Interviewer: The target is the DUF3052 domain-containing protein from Actinomycetes, and the binder is a 74-residue minibinder. The outcomes we discuss are predictions of binding, and the structures are computed too; nothing here was measured.
Target sequence: MSQASAAEDPSGIATDHKNDAGTNVVSLGDLLQELGLKPDSLVQEIGVDEDVDDDFRDRLEDLLDEELLDEDVQEVVDAVLVWFRDGDDDLTDALVDALATLDEGGVLWLLTPRSGREGYVAPVEIQDAAPNAGLHVTSSAGVSTHWAATRLMGRKKQ
Starting binder, the first parent sequence: GYEYTEEEFRARLAELERQLAELKAQGAPEGEKRKVRRQIRKVKRDYYTSGAAYYALPPRERRYRKRALRRMMR

This is the structural model for those sequences.
Amino acid sequence: MSQASAAEDPSGIATDHKNDAGTNVVSLGDLLQELGLKPDSLVQEIGVDEDVDDDFRDRLEDLLDEELLDEDVQEVVDAVLVWFRDGDDDLTDALVDALATLDEGGVLWLLTPRSGREGYVAPVEIQDAAPNAGLHVTSSAGVSTHWAATRLMGRKKQ
Amino acid sequence: GYEYTEEEFRARLAELERQLAELKAQGAPEGEKRKVRRQIRKVKRDYYTSGAAYYALPPRERRYRKRALRRMMR
């Protein structure tokens, strides 16, 4: 319990608090940094449906000054966002498919419903599936109230 | 790539909406309904944001049209 009396933002905008990373939403301006992106990043989405976090998508597009690319795009991208729910196709297959357009050194963010929600994906399922797609879990980010975000990156081989 | 005429677009969209309604009535698994919703989104994208005329537009104009379409489909 530190720093409570200093420099609170008077704007009334909610700020992140250290807690479970999955329960706090990164506010304002930090989103690209949290996702490992920059304004010229090309970002593709896979698995968009009516249940996705549109506020997150809108904020991300504003910061990128680009639309998120749909899943039919065949261009090489810097990042892929995969919206995945338990009950979709196999998770390993989804991760392999997401790699098809991802540049070397690019980042994959897996977005899954949080615990207690329909389609919840337990972290152990992600950890078990990632190696089968040639990936490993590197971090998580609190970018959505209802979706957990897990960063996966390829292992350098050869 | 073929462009949909307005009539082809309306017919295909109506059929997919009917399929989705049938899956809902049957209590089908969410993943099966999501596959049909994915097809609906693809048909809308193919009609509004594809074809030779669309790709002749400058990249900035294409981005503007895609953003407008996304808002309409919400």
The first candidate carries Y64K, in the binder's helix 4. How does it compare with the parent sequence?

Designer: It is predicted to be neutral, so the parent sequence stays as it is. Neither Y64 nor K64 makes a steady contact with the target. The swap adds a positive charge, but with nothing in reach, that charge probably has little to act on.

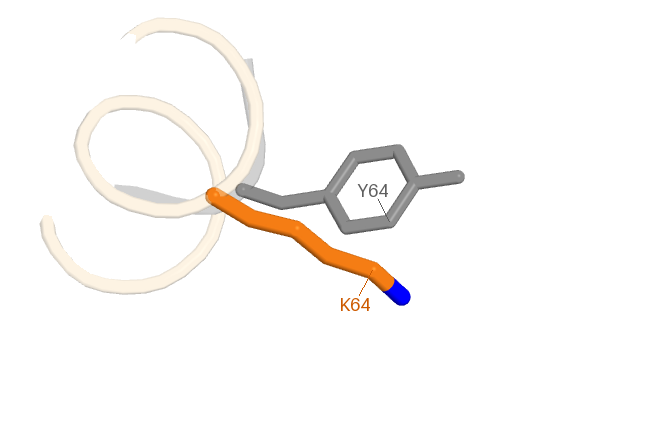
Y64K in close-up, with the old side chain in gray and the new one in orange; target residues are drawn in blue in these views, but none is close enough to appear here. These views use one predicted model apiece and draw its polar contacts as dashes; the text goes by what most predictions agree on, which may be fewer bonds.

Interviewer: Next is R41I, in helix 2. What happens?

Designer: This swap is predicted to be beneficial, and I41 is carried forward. R41 hydrogen-bonds to the target's V48 backbone and forms a salt bridge with the target's D49. I41 gives up both and keeps only packing against D49. Nearby, the binder's R38 shifts its packing from the target's E71 to G47. One plausible reading is that R41's charge is spare, since the binder's R34 and R37 also pair with D49.

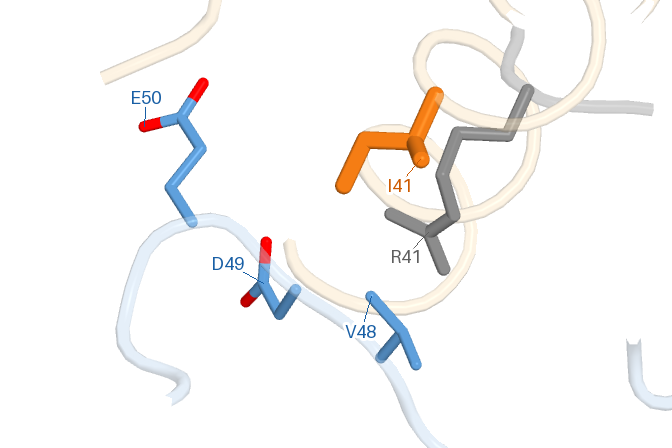
R41I beside target residues V48, D49 and E50.

Interviewer: The third candidate has R34K, also in helix 2. It keeps the positive charge. Does it hold up?

Designer: No, it is predicted to bind far worse, and R34 stays. In the parent sequence, R34 packs against the target's D49, R85 and D88 and forms salt bridges with D49 and D88, despite sitting near the like charge of R85. With K34, the model settles on no dependable placement, so there are no new contacts to compare. Lysine has the charge but not arginine's larger, flat head group, which may be what this spot needs.

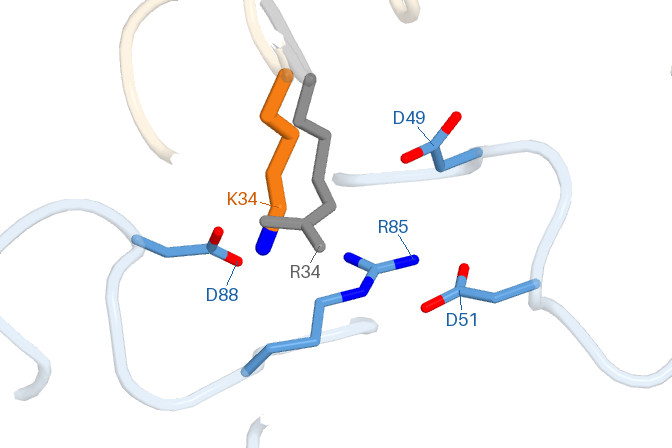
R34K laid onto the earlier design's placement, with target residues D49, D51, R85 and D88.

Interviewer: Now R71D, in helix 4, which swaps a positive charge for a negative one. What is the result?

Designer: It is computed to be favorable, and D71 joins I41 in the parent sequence. That is surprising from the contacts alone, because R71 forms a salt bridge with the target's D58 and D71 touches nothing steadily. The neighbors rearrange: the binder's Y54 now packs on the target's E67, R63 packs on E61, and R70 trades its salt bridge with E61 for one with D54, also losing its packing on R57. Those shifts may help, but they don't fully explain the gain.

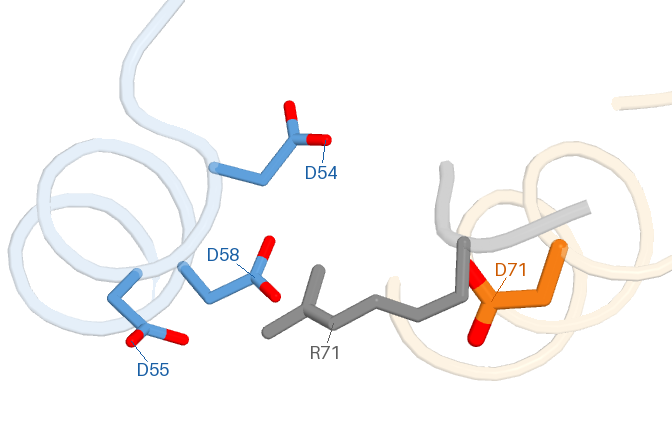
R71D beside target residues D54, D55 and D58.

Interviewer: G31H puts a much larger side chain in helix 2. How does that candidate fare?

Designer: It is predicted to be harmless but no improvement, so G31 remains. G31 only grazes the target's G87 and D88, whereas H31 packs on G87. Meanwhile, R34 loses its packing on D88, and K35 loses its salt bridge with D89. The new contact and the lost ones may roughly cancel.

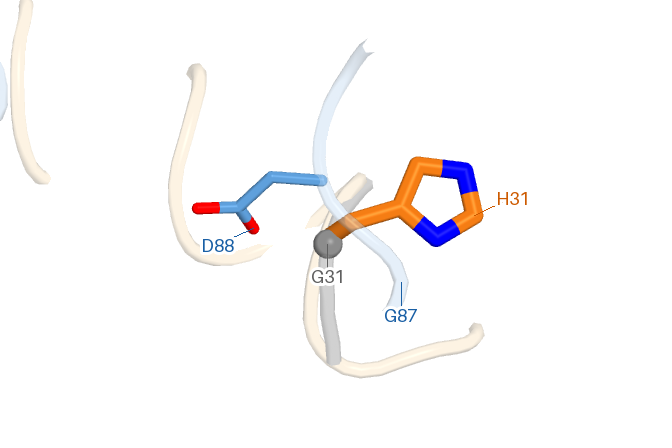
G31H beside target residues G87 and D88.

Interviewer: A52P introduces a proline in helix 3. Does it matter?

Designer: The prediction is neutral, and A52 is kept. Neither residue has a steady contact with the target, which fits the lack of effect. Proline can disturb a helix, but no penalty shows up here.

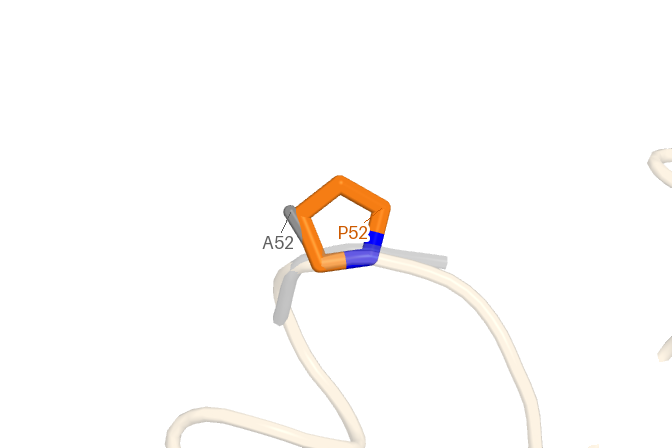
A52P, where no target residue is close enough to be drawn.

Interviewer: Back in helix 2, K35A trims a lysine to a small, uncharged side chain. What does that do?

Designer: It is predicted to be strongly deleterious, so K35 stays. K35 forms a salt bridge with the target's D89, and A35 reaches nothing. R34 gains a salt bridge with D51 but loses its packing on D88. Losing a positive charge beside an acidic residue is a likely cause, though not a complete one: the G31H candidate also loses the K35 to D89 contact in its model, at no predicted cost.

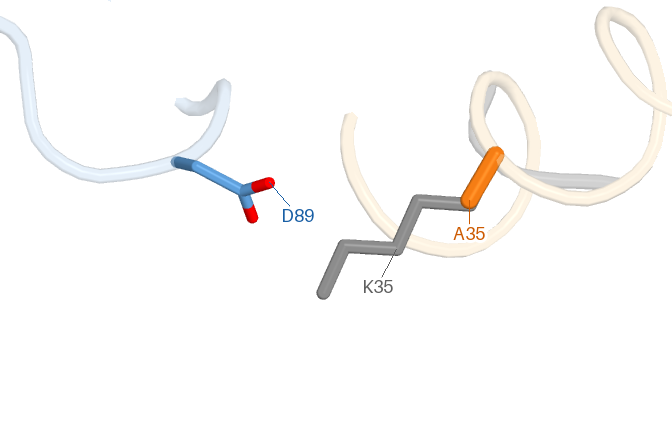
K35A beside target residue D89.

Interviewer: R45H, toward the end of helix 2, replaces arginine with histidine. Better or worse?

Designer: Far worse, by prediction, and R45 is retained. R45 packs on the target's D70 and forms salt bridges with D70 and D72. H45 merely grazes D70, and the binder's R37 also loses its salt bridge with E50. Histidine is shorter and usually carries little positive charge, so it is probably a poor partner for two aspartates.

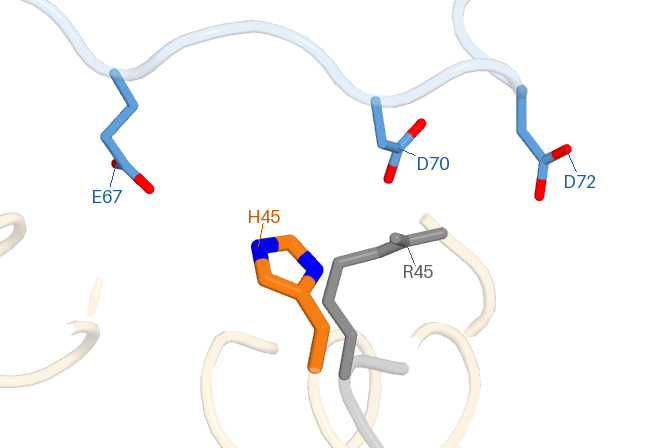
R45H beside target residues E67, D70 and D72.

Interviewer: In helix 4, R67N gives a shorter, uncharged but still polar side chain. How does it do?

Designer: This one is computed to be highly unfavorable, and R67 stays. R67 hydrogen-bonds to the backbone of the target's D58, packs on D58, and forms salt bridges with D58, E61 and D62. N67 makes only slight contact with D58. The binder's R63 moves its packing from D65 to D62, and K66 gains a hydrogen bond to the L68 backbone, but neither appears to make up for a lost charge that faces three acids.

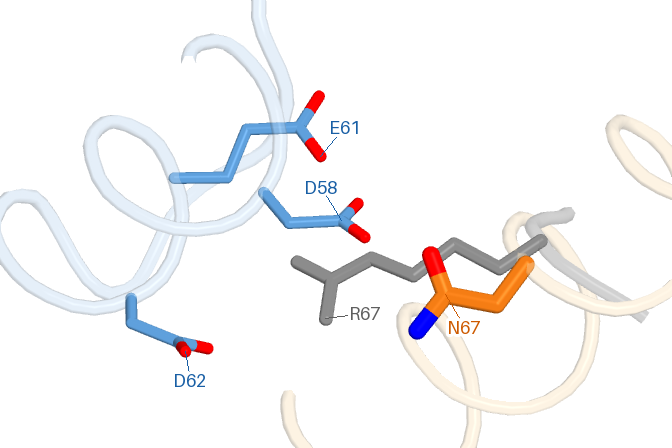
R67N beside target residues D58, E61 and D62.

Interviewer: Position 45 again, this time with an aromatic: R45Y. What is predicted?

Designer: A large loss of binding, so arginine stays there too. Y45 has no steady contact, and the packing on D70 and the salt bridges with D70 and D72 all disappear. Taken with R45H, this suggests that a ring cannot stand in for the positive charge at this position.

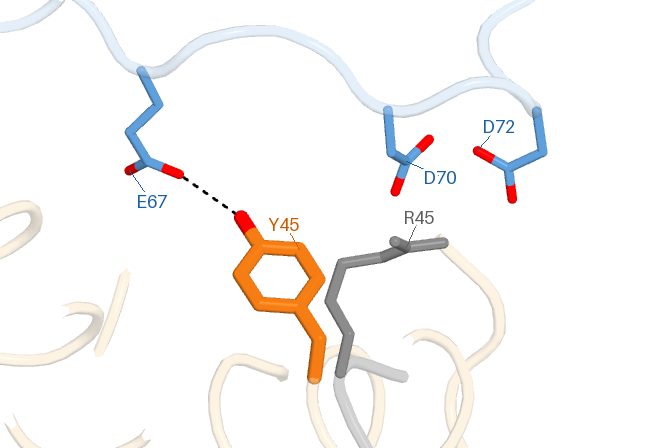
R45Y beside target residues E67, D70 and D72.

Interviewer: K66F tests another aromatic, this time in helix 4. Does it find a place?

Designer: It doesn't, and the swap is predicted to be very harmful; K66 is kept. K66 forms salt bridges with the target's E61 and E67 and packs on E67. F66 touches nothing steadily, and R45 loses its salt bridge with D70 as well. A greasy, uncharged ring offers little to a pair of glutamates.

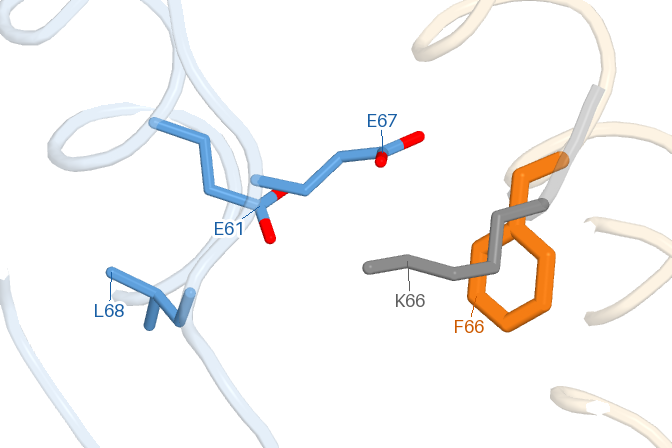
K66F beside target residues E61, E67 and L68.

Interviewer: R34Q returns to position 34 with a polar, uncharged side chain. What comes of it?

Designer: It is predicted to bind far worse than the parent sequence, which keeps R34. As with R34K, the model finds no reliable placement for this candidate, so the contacts of Q34 can't be read. What is at stake is R34's packing on D49, R85 and D88 and its salt bridges with D49 and D88. Glutamine cannot form those salt bridges, and the lysine result suggests that charge alone is not enough either.

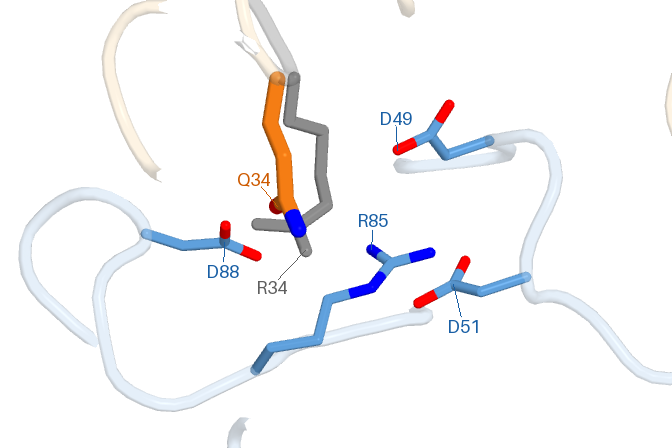
R34Q laid onto the earlier design's placement, with target residues D49, D51, R85 and D88.

Interviewer: One turn along the same helix, R38N also removes a charge. What is its effect?

Designer: Strongly deleterious, according to the prediction, so R38 stays. R38 packs on the target's G47 and forms a salt bridge with E71. For N38 the model gives no trustworthy arrangement, so the new contacts are unknown. Asparagine is shorter and uncharged, so it cannot replace the pairing with E71.

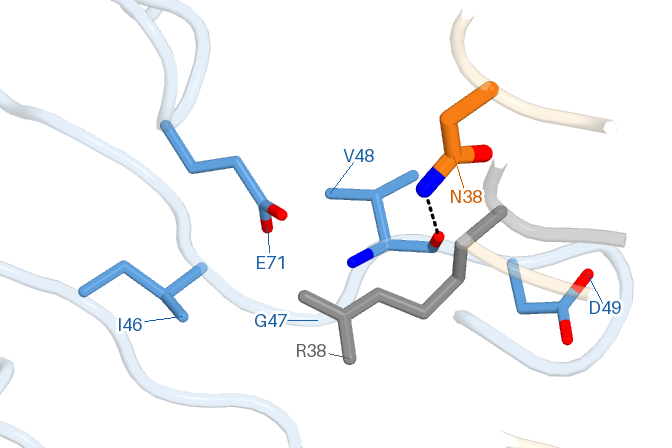
R38N beside target residues I46, G47, V48, D49 and E71.

Interviewer: R67K keeps the charge at position 67. Is that sufficient?

Designer: Not by this prediction: it binds worse, though the drop is smaller than for R67N, and R67 is retained. K67 only brushes D58, losing the hydrogen bond to its backbone and the salt bridges with D58, E61 and D62. Around it, K66 gains a hydrogen bond to the L68 backbone, while R70 gives up its salt bridge with D54 for one with E61 and packs on R57. Positive charge may help here, but arginine's larger head group seems to matter too.

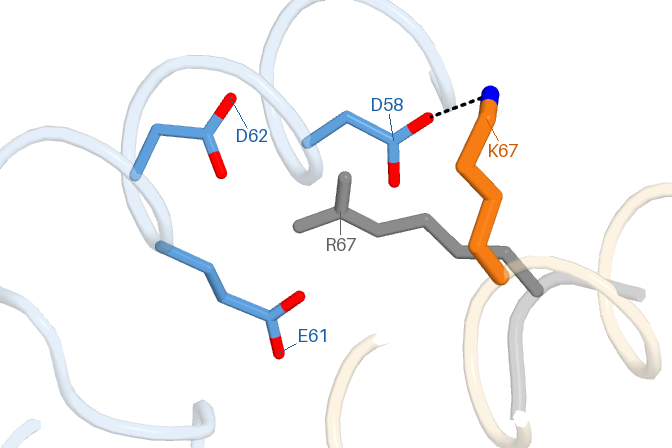
R67K beside target residues D58, E61 and D62.

Interviewer: And R67Y, a bulky aromatic at that same position?

Designer: It is predicted to be far more harmful than helpful, and R67 stays again. Y67 does keep packing on D58, but the backbone hydrogen bond and all three salt bridges are gone. K66 also loses its salt bridge with E67, and the binder's D46 comes near the like charge of the target's D70. Packing without positive charge appears to be too little among these acids.

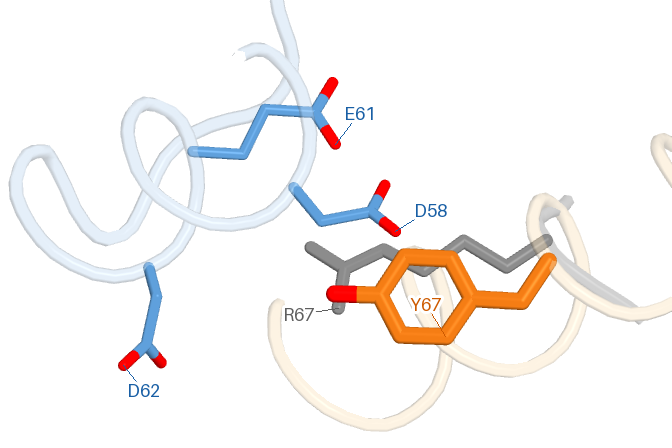
R67Y beside target residues D58, E61 and D62.

Interviewer: K44Y sits in helix 2 and trades a lysine for a tyrosine. What does the prediction say?

Designer: It is expected to bind better, and Y44 joins I41 and D71 in the parent sequence. The contacts leave the reason open: neither K44 nor Y44 touches the target steadily. The only recorded gain is elsewhere, where K66 forms a hydrogen bond to the L68 backbone. That same bond also appears in weaker candidates, so it is not a convincing explanation.

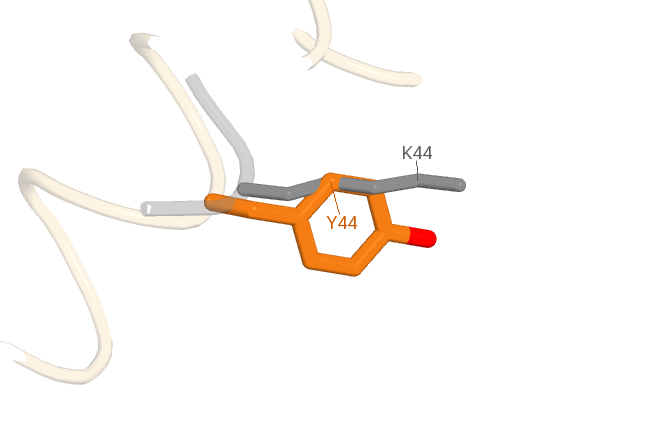
K44Y, where no target residue is close enough to be drawn.

Interviewer: R67N comes up once more, now on the parent sequence with Y44. Does the new background change its outcome?

Designer: It is still predicted to be unfavorable, though by less than before, and R67 is kept. N67 only skims D58 and E61, and the hydrogen bond to the D58 backbone and the salt bridges with D58, E61 and D62 are lost. The same weakness in two backgrounds supports the idea that this site wants arginine.

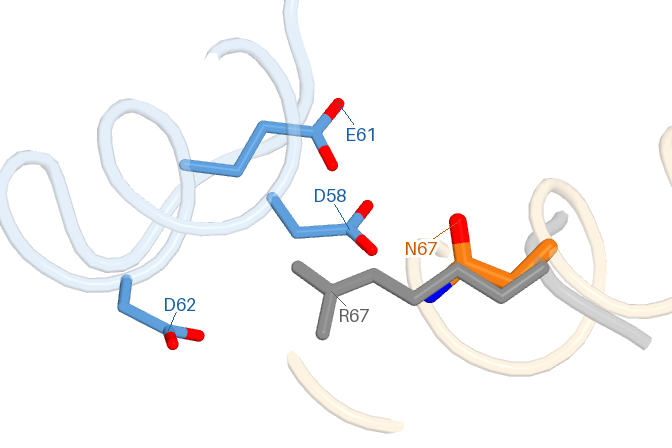
R67N on the Y44 background, beside target residues D58, E61 and D62.

Interviewer: So which sequence is the overall best?

Designer: It is the starting design with R41I + R71D + K44Y, predicted to bind far better than the start.
Final binder: GYEYTEEEFRARLAELERQLAELKAQGAPEGEKRKVRRQIIKVYRDYYTSGAAYYALPPRERRYRKRALRDMMR

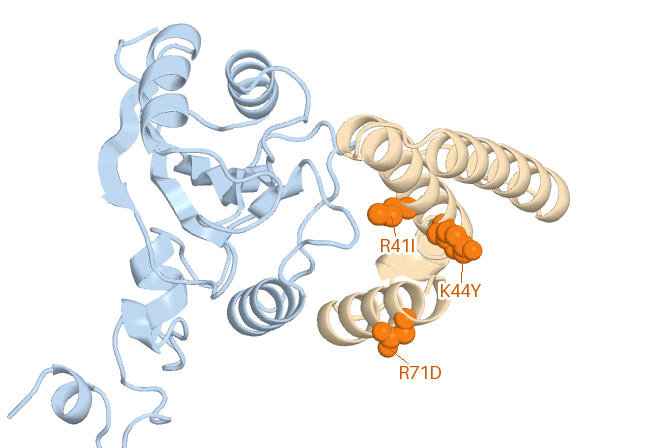
The whole final complex, with the target in pale blue, the binder in pale orange, and the side chains that differ from the start as orange spheres.

Interviewer: What does this target want from a binder?

Designer: The modelled site is crowded with aspartates and glutamates, and the predictions favor well-placed positive side chains on helices 2 and 4. Positions 34 and 67 want arginine specifically: lysine is predicted to be worse at both, and so is every uncharged swap tried. Position 45 favors arginine over histidine or tyrosine. R38, K35 and K66 are also worth keeping, though each rests on a single swap. R37, K42, R63 and R70 make similar contacts in the model, but no swap tests them.

More positive charge is not always better, however. Isoleucine is favored over arginine at 41, aspartate over arginine at 71, and tyrosine over lysine at 44, and for the last two the contacts don't settle why. Positions 64, 31 and 52 tolerate the one swap tried at each. The main thing to avoid is replacing a positive side chain that pairs with the target's acids by a shorter polar or an aromatic one, as at 34, 38, 45, 66 and 67. Still, R41 and R71 also pair with acids and are better replaced, so a salt bridge in the model is a reason to test a position, not proof that it matters.